Reshaping a minibinder against a Bacillales glutamate ligase domain

The starting design is a 64-residue minibinder whose two helices, joined by a loop, lie against a glutamate ligase domain-containing protein from Bacillales. All structures here are computed, and the binding changes come from modelling each variant, with nothing measured.

Target sequence: MAQLQMTGMRMEKVESEAGFTIINDAWNASPVSVRAAIETFEELQGYNRKFLVLGDMLELGELEKQFHREIGESINPDKVDYLFTLGELAKEMAIEATKKFKNTDRVKAFQHKKEAIQEIRKIIRSQDILLVKGSRGMQLEEIVWELS

Starting binder sequence: EREREREKVAEIIEVVEELLFYFFLIQIDADERGGDGEEREERNEEFLKAIERILFRKIKELSQ

In silico complex, binder last:
């Protein structure tokens, strides 16, 4: 008998038909939760390339841009291969990350999920892993659905 | 003061729960993608060490 999925167990792992792994963590996003997710993701072993897909962190108040810039600054370009952002606030993450990633092809900011999905499909391969995270209002689970 | 300490403990527990999900649902549950059980055990051990470092860093930050 299947047990009910609890709200606190929101993460799910999806194995795509193409052989890459998707971590769907698109339930909420705060600076603390996003930092923890990124640091843990950076340490995963046994995958080829690592893709971060990050959306806006909503309802953070007057310091919202600073919070997004700090996330972007924290991402380690030696442990994350690609960063794709969705939304105006998450664009601040991409701008800051570009300072450390040195190759602008590894960091791209998008306003529309369809464009991000198209770019991911061109690049992602079997054995890669992708983390999708952002505020619930960003509905980033749509990216997980389309890439599955 | 007491209430703030409770908030710090709750945050640590939340981080631990998230780290355990990554370990059991992502790292351990991952299909072997080349290599044998010894290689998988080494990868899992390395990831567990990394999780430990992340947790200790968070505890240190909260102990301030």
């Amino acid at each position: 008998m299947a047990q009910l999925q609890m709200t606190g167990m929101r993460m799910e792992k999806v194995e795509s038909e193409a052989g890459f792994t998707i971590i769907n963590d698109a339930w909420n996003a705060s600076p603390v939760s996003v930092r923890a997710a990124i640091e843990t993701f950076e340490e995963l072993q046994g995958y080829n390339r690592k893709f971060l897909v990050l959306g806006d962190m909503l309802e953070l108040g007057e310091l919202e841009k600073q919070f997004h810039r700090e996330i972007g600054e924290s991402i380690n370009p030696d442990k994350v291969d690609y960063l794709f952002t969705l939304g105006e606030l998450a664009k601040e993450m991409a701008i800051e990350a570009t300072k450390k990633f040195k190759n602008t092809d590894r960091v791209k900011a998008f306003q529309h999920k369809k464009e991000a999905i198209q770019e991911i499909r061109k690049i992602i391969r079997s054995q890669d892993i992708l983390l999708v995270k952002g505020s619930r209002g960003m509905q980033l689970e749509e990216i997980v659905w389309e890439l599955s | 003061e007491r209430e703030r300490e409770r908030e710090k403990v709750a945050e640590i527990i939340e981080v631990v729960e998230e780290l355990l999900f990554y370990f059991f649902l992502i790292q351990i549950d991952a299909d072997e993608r080349g290599g044998d059980g010894e290689e998988r055990e080494e990868r899992n051990e390395e990831f567990l060490k990394a999780i430990e470092r992340i947790l200790f860093r968070k505890i240190k930050e909260l102990s301030q």

On the binder's first helix, Y22 and I26 settle into a largely hydrophobic patch that includes target I23 and L44, while F21 rests against target M11. From the second helix, F47 covers target T40, E43 and L44, and R57 pairs with target E39. Each candidate is built on the best design so far, the incumbent, and compared with it. Substitutions are always in the binder, and they come in pairs, so their individual effects are usually inferred.

In silico, the E46K/F47W variant's affinity declines relative to the incumbent. Binder E46 only grazes target Q45, whereas F47 is well seated on the target's helix. The larger tryptophan may not fit there, but the variant has no reliable modelled pose, and the charge reversal could also contribute.

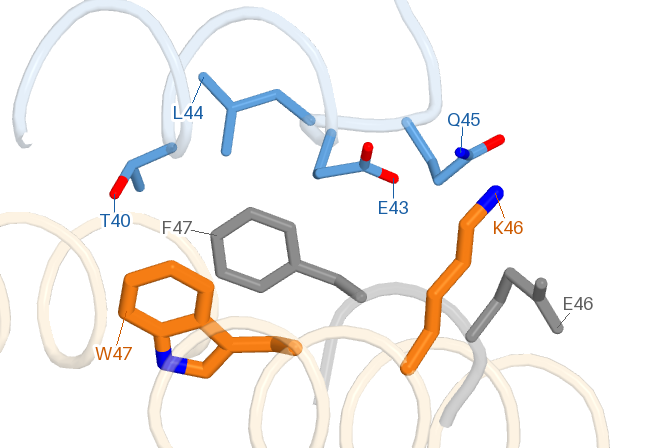
F47W and E46K beside target T40, E43, L44 and Q45, with old side chains in gray, new ones in orange and target residues in blue. The close-ups each come from a single predicted structure, whose polar contacts are dashed; the text goes by what most predictions agree on, which may be fewer bonds.

With L25I/K58F in place, predicted binding rises sharply. On the second helix, K58 hardly reaches target V32, but phenylalanine spreads across V32, R35, A36 and E39. An aromatic ring suits this surface, where small hydrophobic residues lie beside the carbon stems of charged ones. On the first helix, L25 skims target K13, while I25 meets the strand residues A2 and L4. Binder E61 also gains a salt bridge to target R35, and binder R33 trades its bridge with target E15 for contact with target G46. Both substitutions carry forward in the new incumbent.

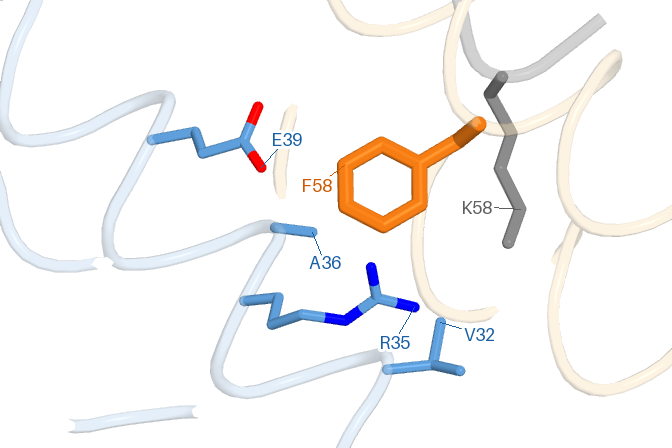
K58F beside target V32, R35, A36 and E39.

Following E11Q/F21D, the binder is expected to hold the target far less tightly, and it cannot be placed with confidence. In the incumbent, E11 touches target V32, and F21 lies across target L4, M11, E12 and I23. Aspartate puts a short, charged group on that mostly greasy surface, which seems more disruptive than turning a glutamate into its amide.

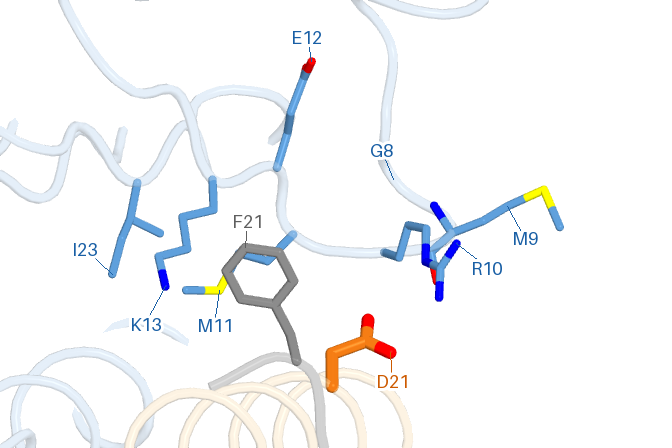
F21D beside the target strand around M9, M11, E12 and K13, with I23 also shown.

F21L/F58Y, applied to the incumbent, yields a looser binder in the prediction. L21 keeps target L4 and M11 and adds M9, but gives up E12 and I23. Y58 hydrogen-bonds to the backbone of target A36, yet it loses target V32, as does binder L62. Even these conservative changes shift the packing, and the new polar contacts apparently do not compensate.

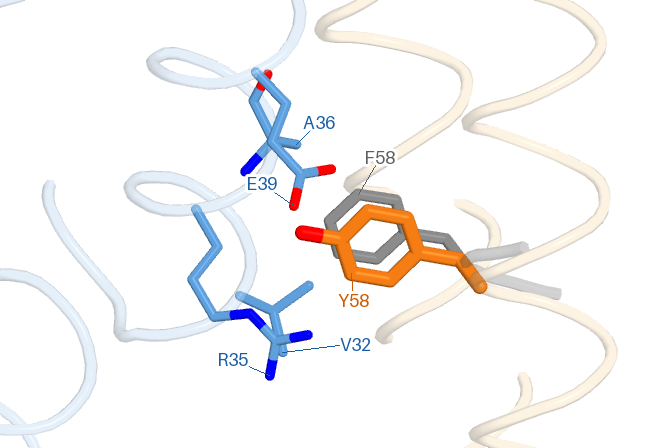
F58Y with target V32, R35, A36 and E39.

A50K/F58L probably leaves the binder gripping the target less tightly in the model. K50 keeps alanine's contact with target E43 and adds a salt bridge to it. L58, however, retains only target A36 from the patch that phenylalanine covers. An exposed ion pair competes with water and may be poor payment for that lost surface.

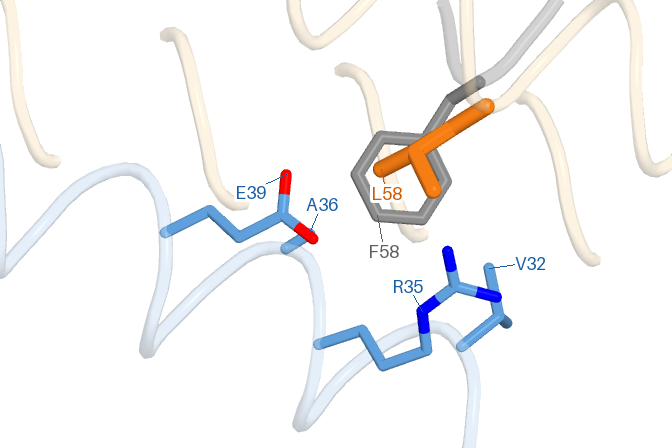
F58L next to target V32, R35, A36 and E39.

Versus the incumbent, the E18D/A50M variant is predicted to be much the weaker binder, with no dependable pose. Binder E18 sits in a mixed environment, touching target A36 and A37 and pairing with K133, but also lying near the negative D25. Aspartate keeps the charge with less reach, while methionine adds bulk opposite target E43. Either could upset the fit.

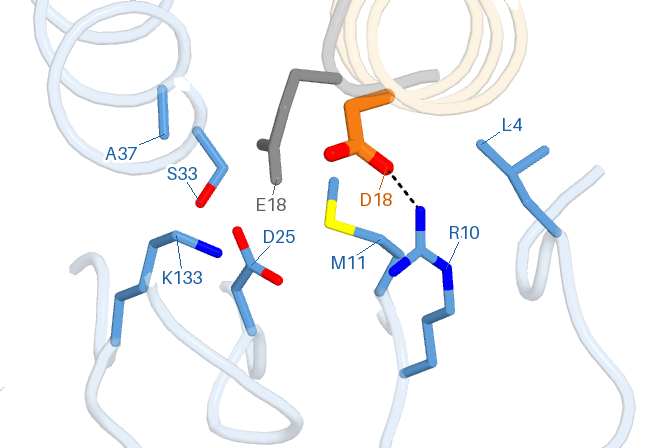
E18D among target residues including M11, D25, S33, A37 and K133.

The computed affinity of A50N/E61T falls far below the incumbent's. Asparagine places a polar group where binder A50 meets target E43, and threonine cannot reproduce the salt bridge from binder E61 to target R35. Both also favor helices less than the residues they replace. With no trustworthy pose, these remain possible explanations only.

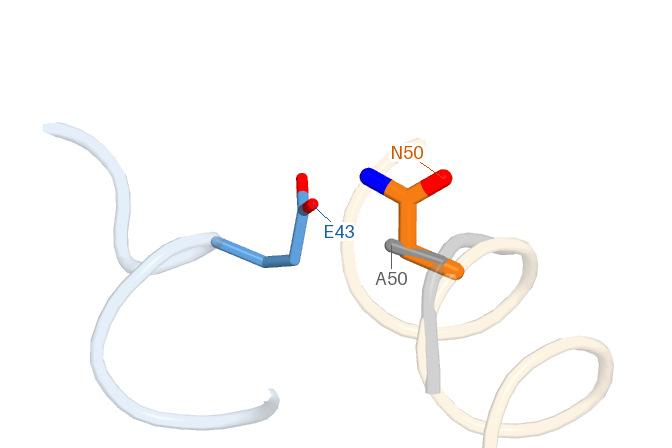
A50N near target E43, with the variant laid onto the earlier design's pose.

With L20A/R43E in place, modelled binding drops steeply, and the docking becomes uncertain. Binder L20 has no consistent target contact, though it may support the binder's own fold. Binder R43 leans on target Q45, and glutamate would reverse its charge near an already acidic target helix. The contacts alone do not explain so large a loss.

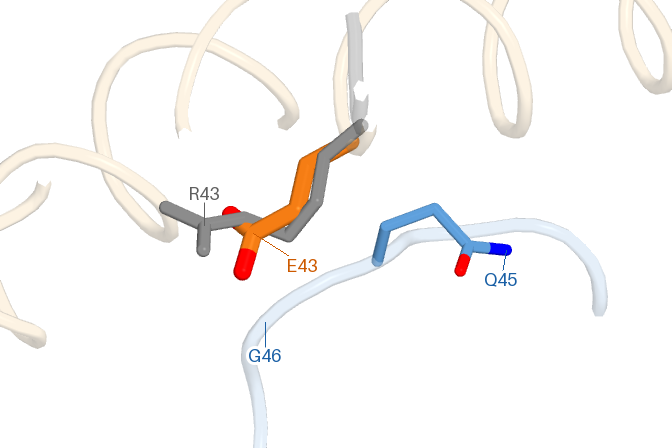
R43E near target Q45 and G46, with the variant superimposed on the earlier design's pose.

Following E46Q/I54L, the binder is predicted to attach much less tightly. Both changes on the second helix look mild: E46 only brushes target Q45, and I54, which lies against target E39, becomes its isomer. Yet no convincing pose emerges, and the old contacts offer little explanation.

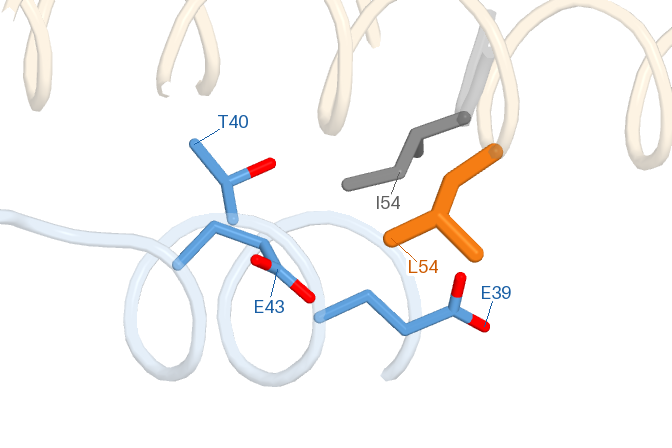
I54L near target E39, T40 and E43, with the variant overlaid on the earlier design's pose.

Applying E18T/R33K yields a tighter binder in the calculation. T18 keeps contact with target A36 and gives up both A37 and the salt bridge to K133, but it also removes a negative charge from beside target D25. In the loop, K33 loses arginine's hydrogen bonds to target G46 and Y47. Binder E14 meanwhile moves from target S30 to M9. Relief of charge repulsion plausibly outweighs the lost bonds, and would fit the poor showing of the candidate with aspartate at 18, though neither change is isolated. Both are kept, and this becomes the incumbent.

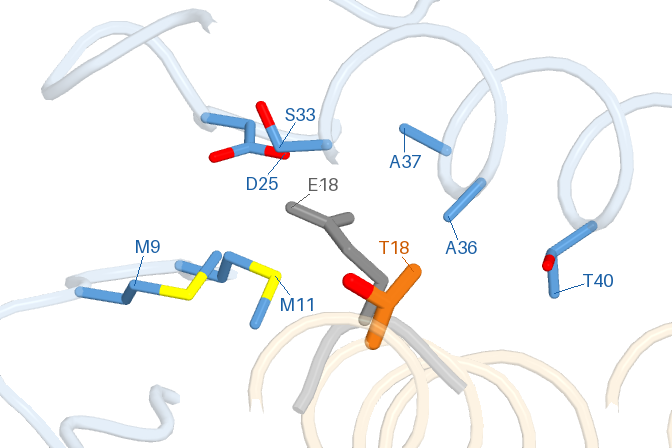
E18T among target residues including M11, D25, S33, A36 and A37.

In the model, E11Q/I26Y probably leaves the binder holding on far more weakly. Q11 still touches target V32, so the visible damage centers on position 26. Isoleucine nestles among target K13, I23, L44 and Y47, whereas tyrosine merely skirts L44 and Q45. Neighboring binder Q27 also loses its hydrogen bond to the backbone of target Q45. The site appears too confined for a long aromatic side chain.

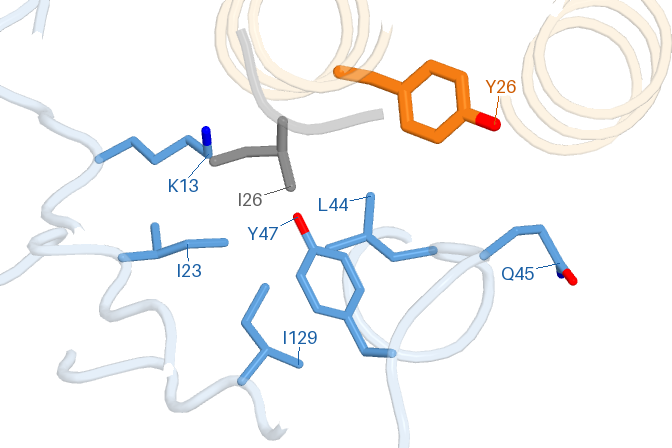
I26Y beside target K13, I23, L44, Q45, Y47 and I129.

Against the incumbent, I25V/A50Y is likely the weaker binder in silico. V25 keeps target A2 and K13 and also reaches L4, while Y50 touches only target E43, as alanine does. Binder T18 slips off target A36. The contacts explain little, but this is another predicted loss among candidates that enlarge position 50.

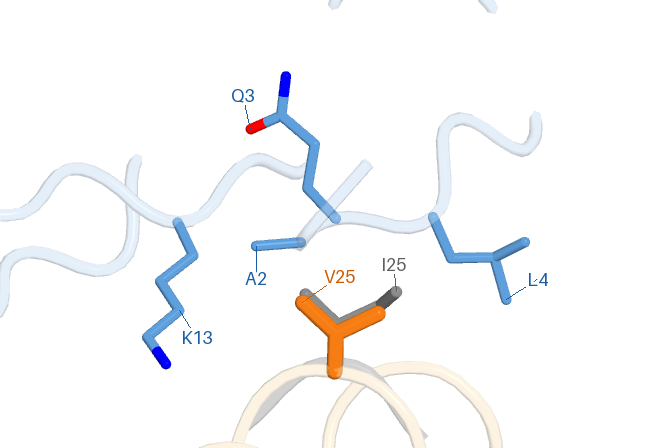
I25V with target A2, Q3, L4 and K13.

The modelled affinity of R43M/I54L is on par with the incumbent's. M43 keeps target Q45 and adds G46, and L54 keeps target E39 and adds T40, while binder L19 loses target T40 and F58 loses target V32. Gains and losses seem to cancel, and the incumbent stays. Leucine is thus tolerated at 54 in this setting, so the earlier E46Q/I54L loss may owe more to E46Q or to the different background.

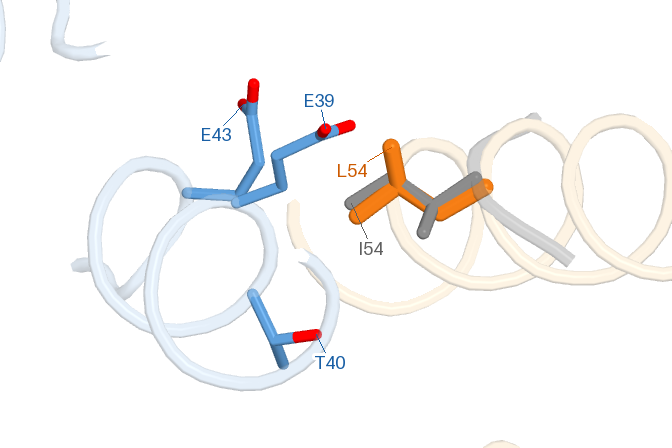
I54L beside target E39, T40 and E43.

With E14N/F58K in place, computed binding falls heavily. N14 drops glutamate's contact with target M9, and the restored lysine at 58 only glances off target R35 and E39, leaving V32 and A36. Along the first helix, E17, T18 and F21 lose contacts too. The result mirrors the earlier gain and supports a role for F58, although E14N may share responsibility.

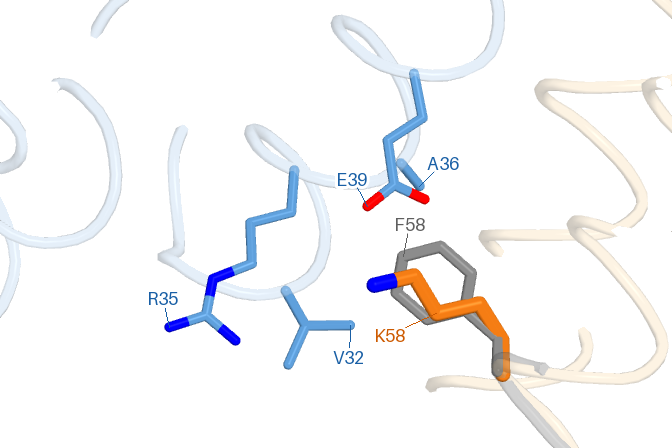
F58K with target V32, R35, A36 and E39.

Following Y22M/Q27K, the binder is expected to bind less tightly. M22 retains target I23, T40 and F41 but misses L44. K27 loses glutamine's contact with target Q45, including the hydrogen bond to its backbone. Both changes plausibly loosen the first helix where it meets the end of the target's helix.

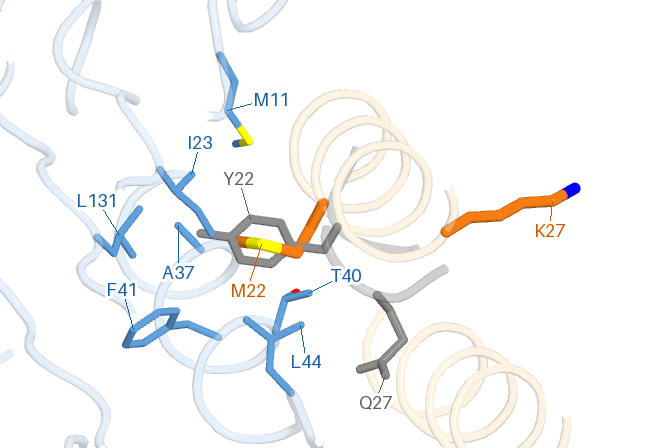
Y22M and Q27K, with target residues including I23, T40, F41 and L44.

Y22M/F47L, applied to the incumbent, yields a far looser binder by prediction. Here M22 reaches the same target residues as tyrosine, but L47 keeps only target E43, surrendering T40 and L44. Binder E14 and E17 also lose their hold on the target. Since Y22M costs less when paired with Q27K, F47L is the likelier source of the extra damage, perhaps because leucine cannot span what the ring covers.

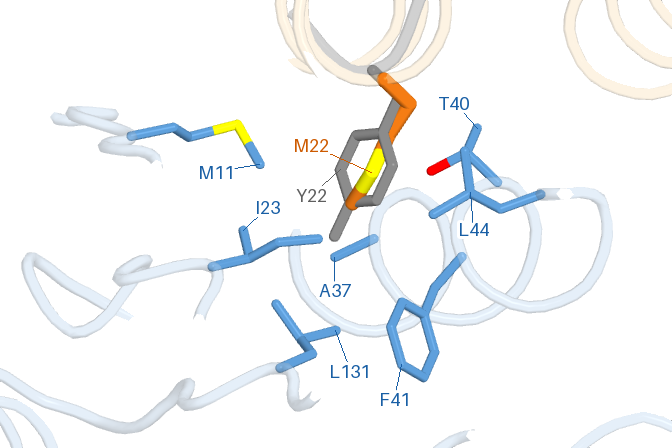
Y22M among target residues including M11, I23, T40, F41 and L44.

E46L/R57Y probably leaves the binder much more weakly attached, according to the model. Binder E46 rests against target Q45, and R57 bridges to target E39 despite lying near the positive R35. Neither replacement makes a stable contact, and binder I26 also pulls away from target K13, I23 and Y47. Losing these charges appears to unsettle the wider interface.

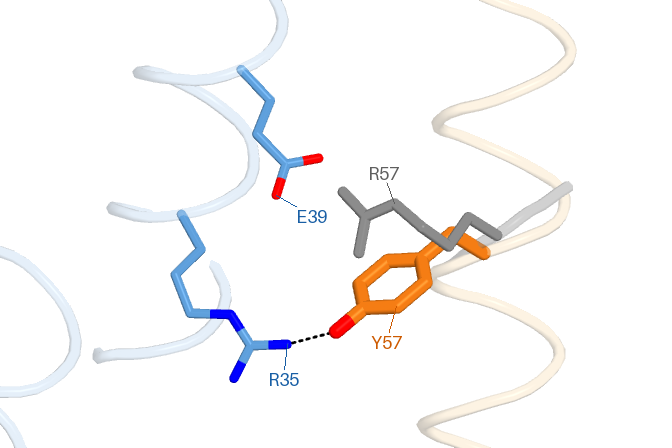
R57Y beside target R35 and E39.

The best design overall carries E18T/L25I/R33K/K58F. It has a confidently modelled interface and is predicted to bind far better than the starting design.

Final binder sequence: EREREREKVAEIIEVVETLLFYFFIIQIDADEKGGDGEEREERNEEFLKAIERILFRFIKELSQ

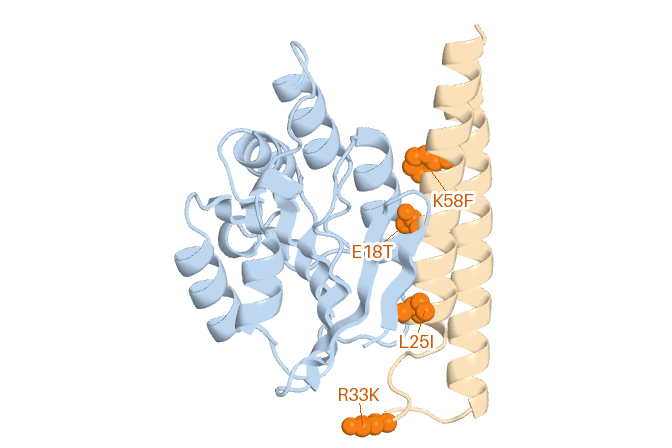
The whole final complex, with the target in pale blue, the binder in pale orange and side chains that differ from the start as orange spheres.

Against this target, the predictions favor closely fitted hydrophobic side chains on both binder helices. The first helix is best served by F21 over target L4, M11 and I23, by Y22 against target I23, T40, F41 and L44, and by compact isoleucines at 25 and 26. The second favors phenylalanine at 47, over target T40 and L44, and at 58, over target V32 through E39. Around this core, the predictions favor a small neutral residue at binder 18, near target D25, and alanine at 50. They also favor keeping binder Q27 and E46 beside target Q45, and the salt bridges from binder R57 to target E39 and binder E61 to target R35. Binder positions 33, 43 and 54 show some tolerance for substitution.

With the caution that every substitution has a partner, the predictions discourage charge at binder 21 or 58, extra bulk at 26, 47 or 50, and swapping the core aromatics for leucine or methionine. An added salt bridge or hydrogen bond does not appear to repay lost hydrophobic fit.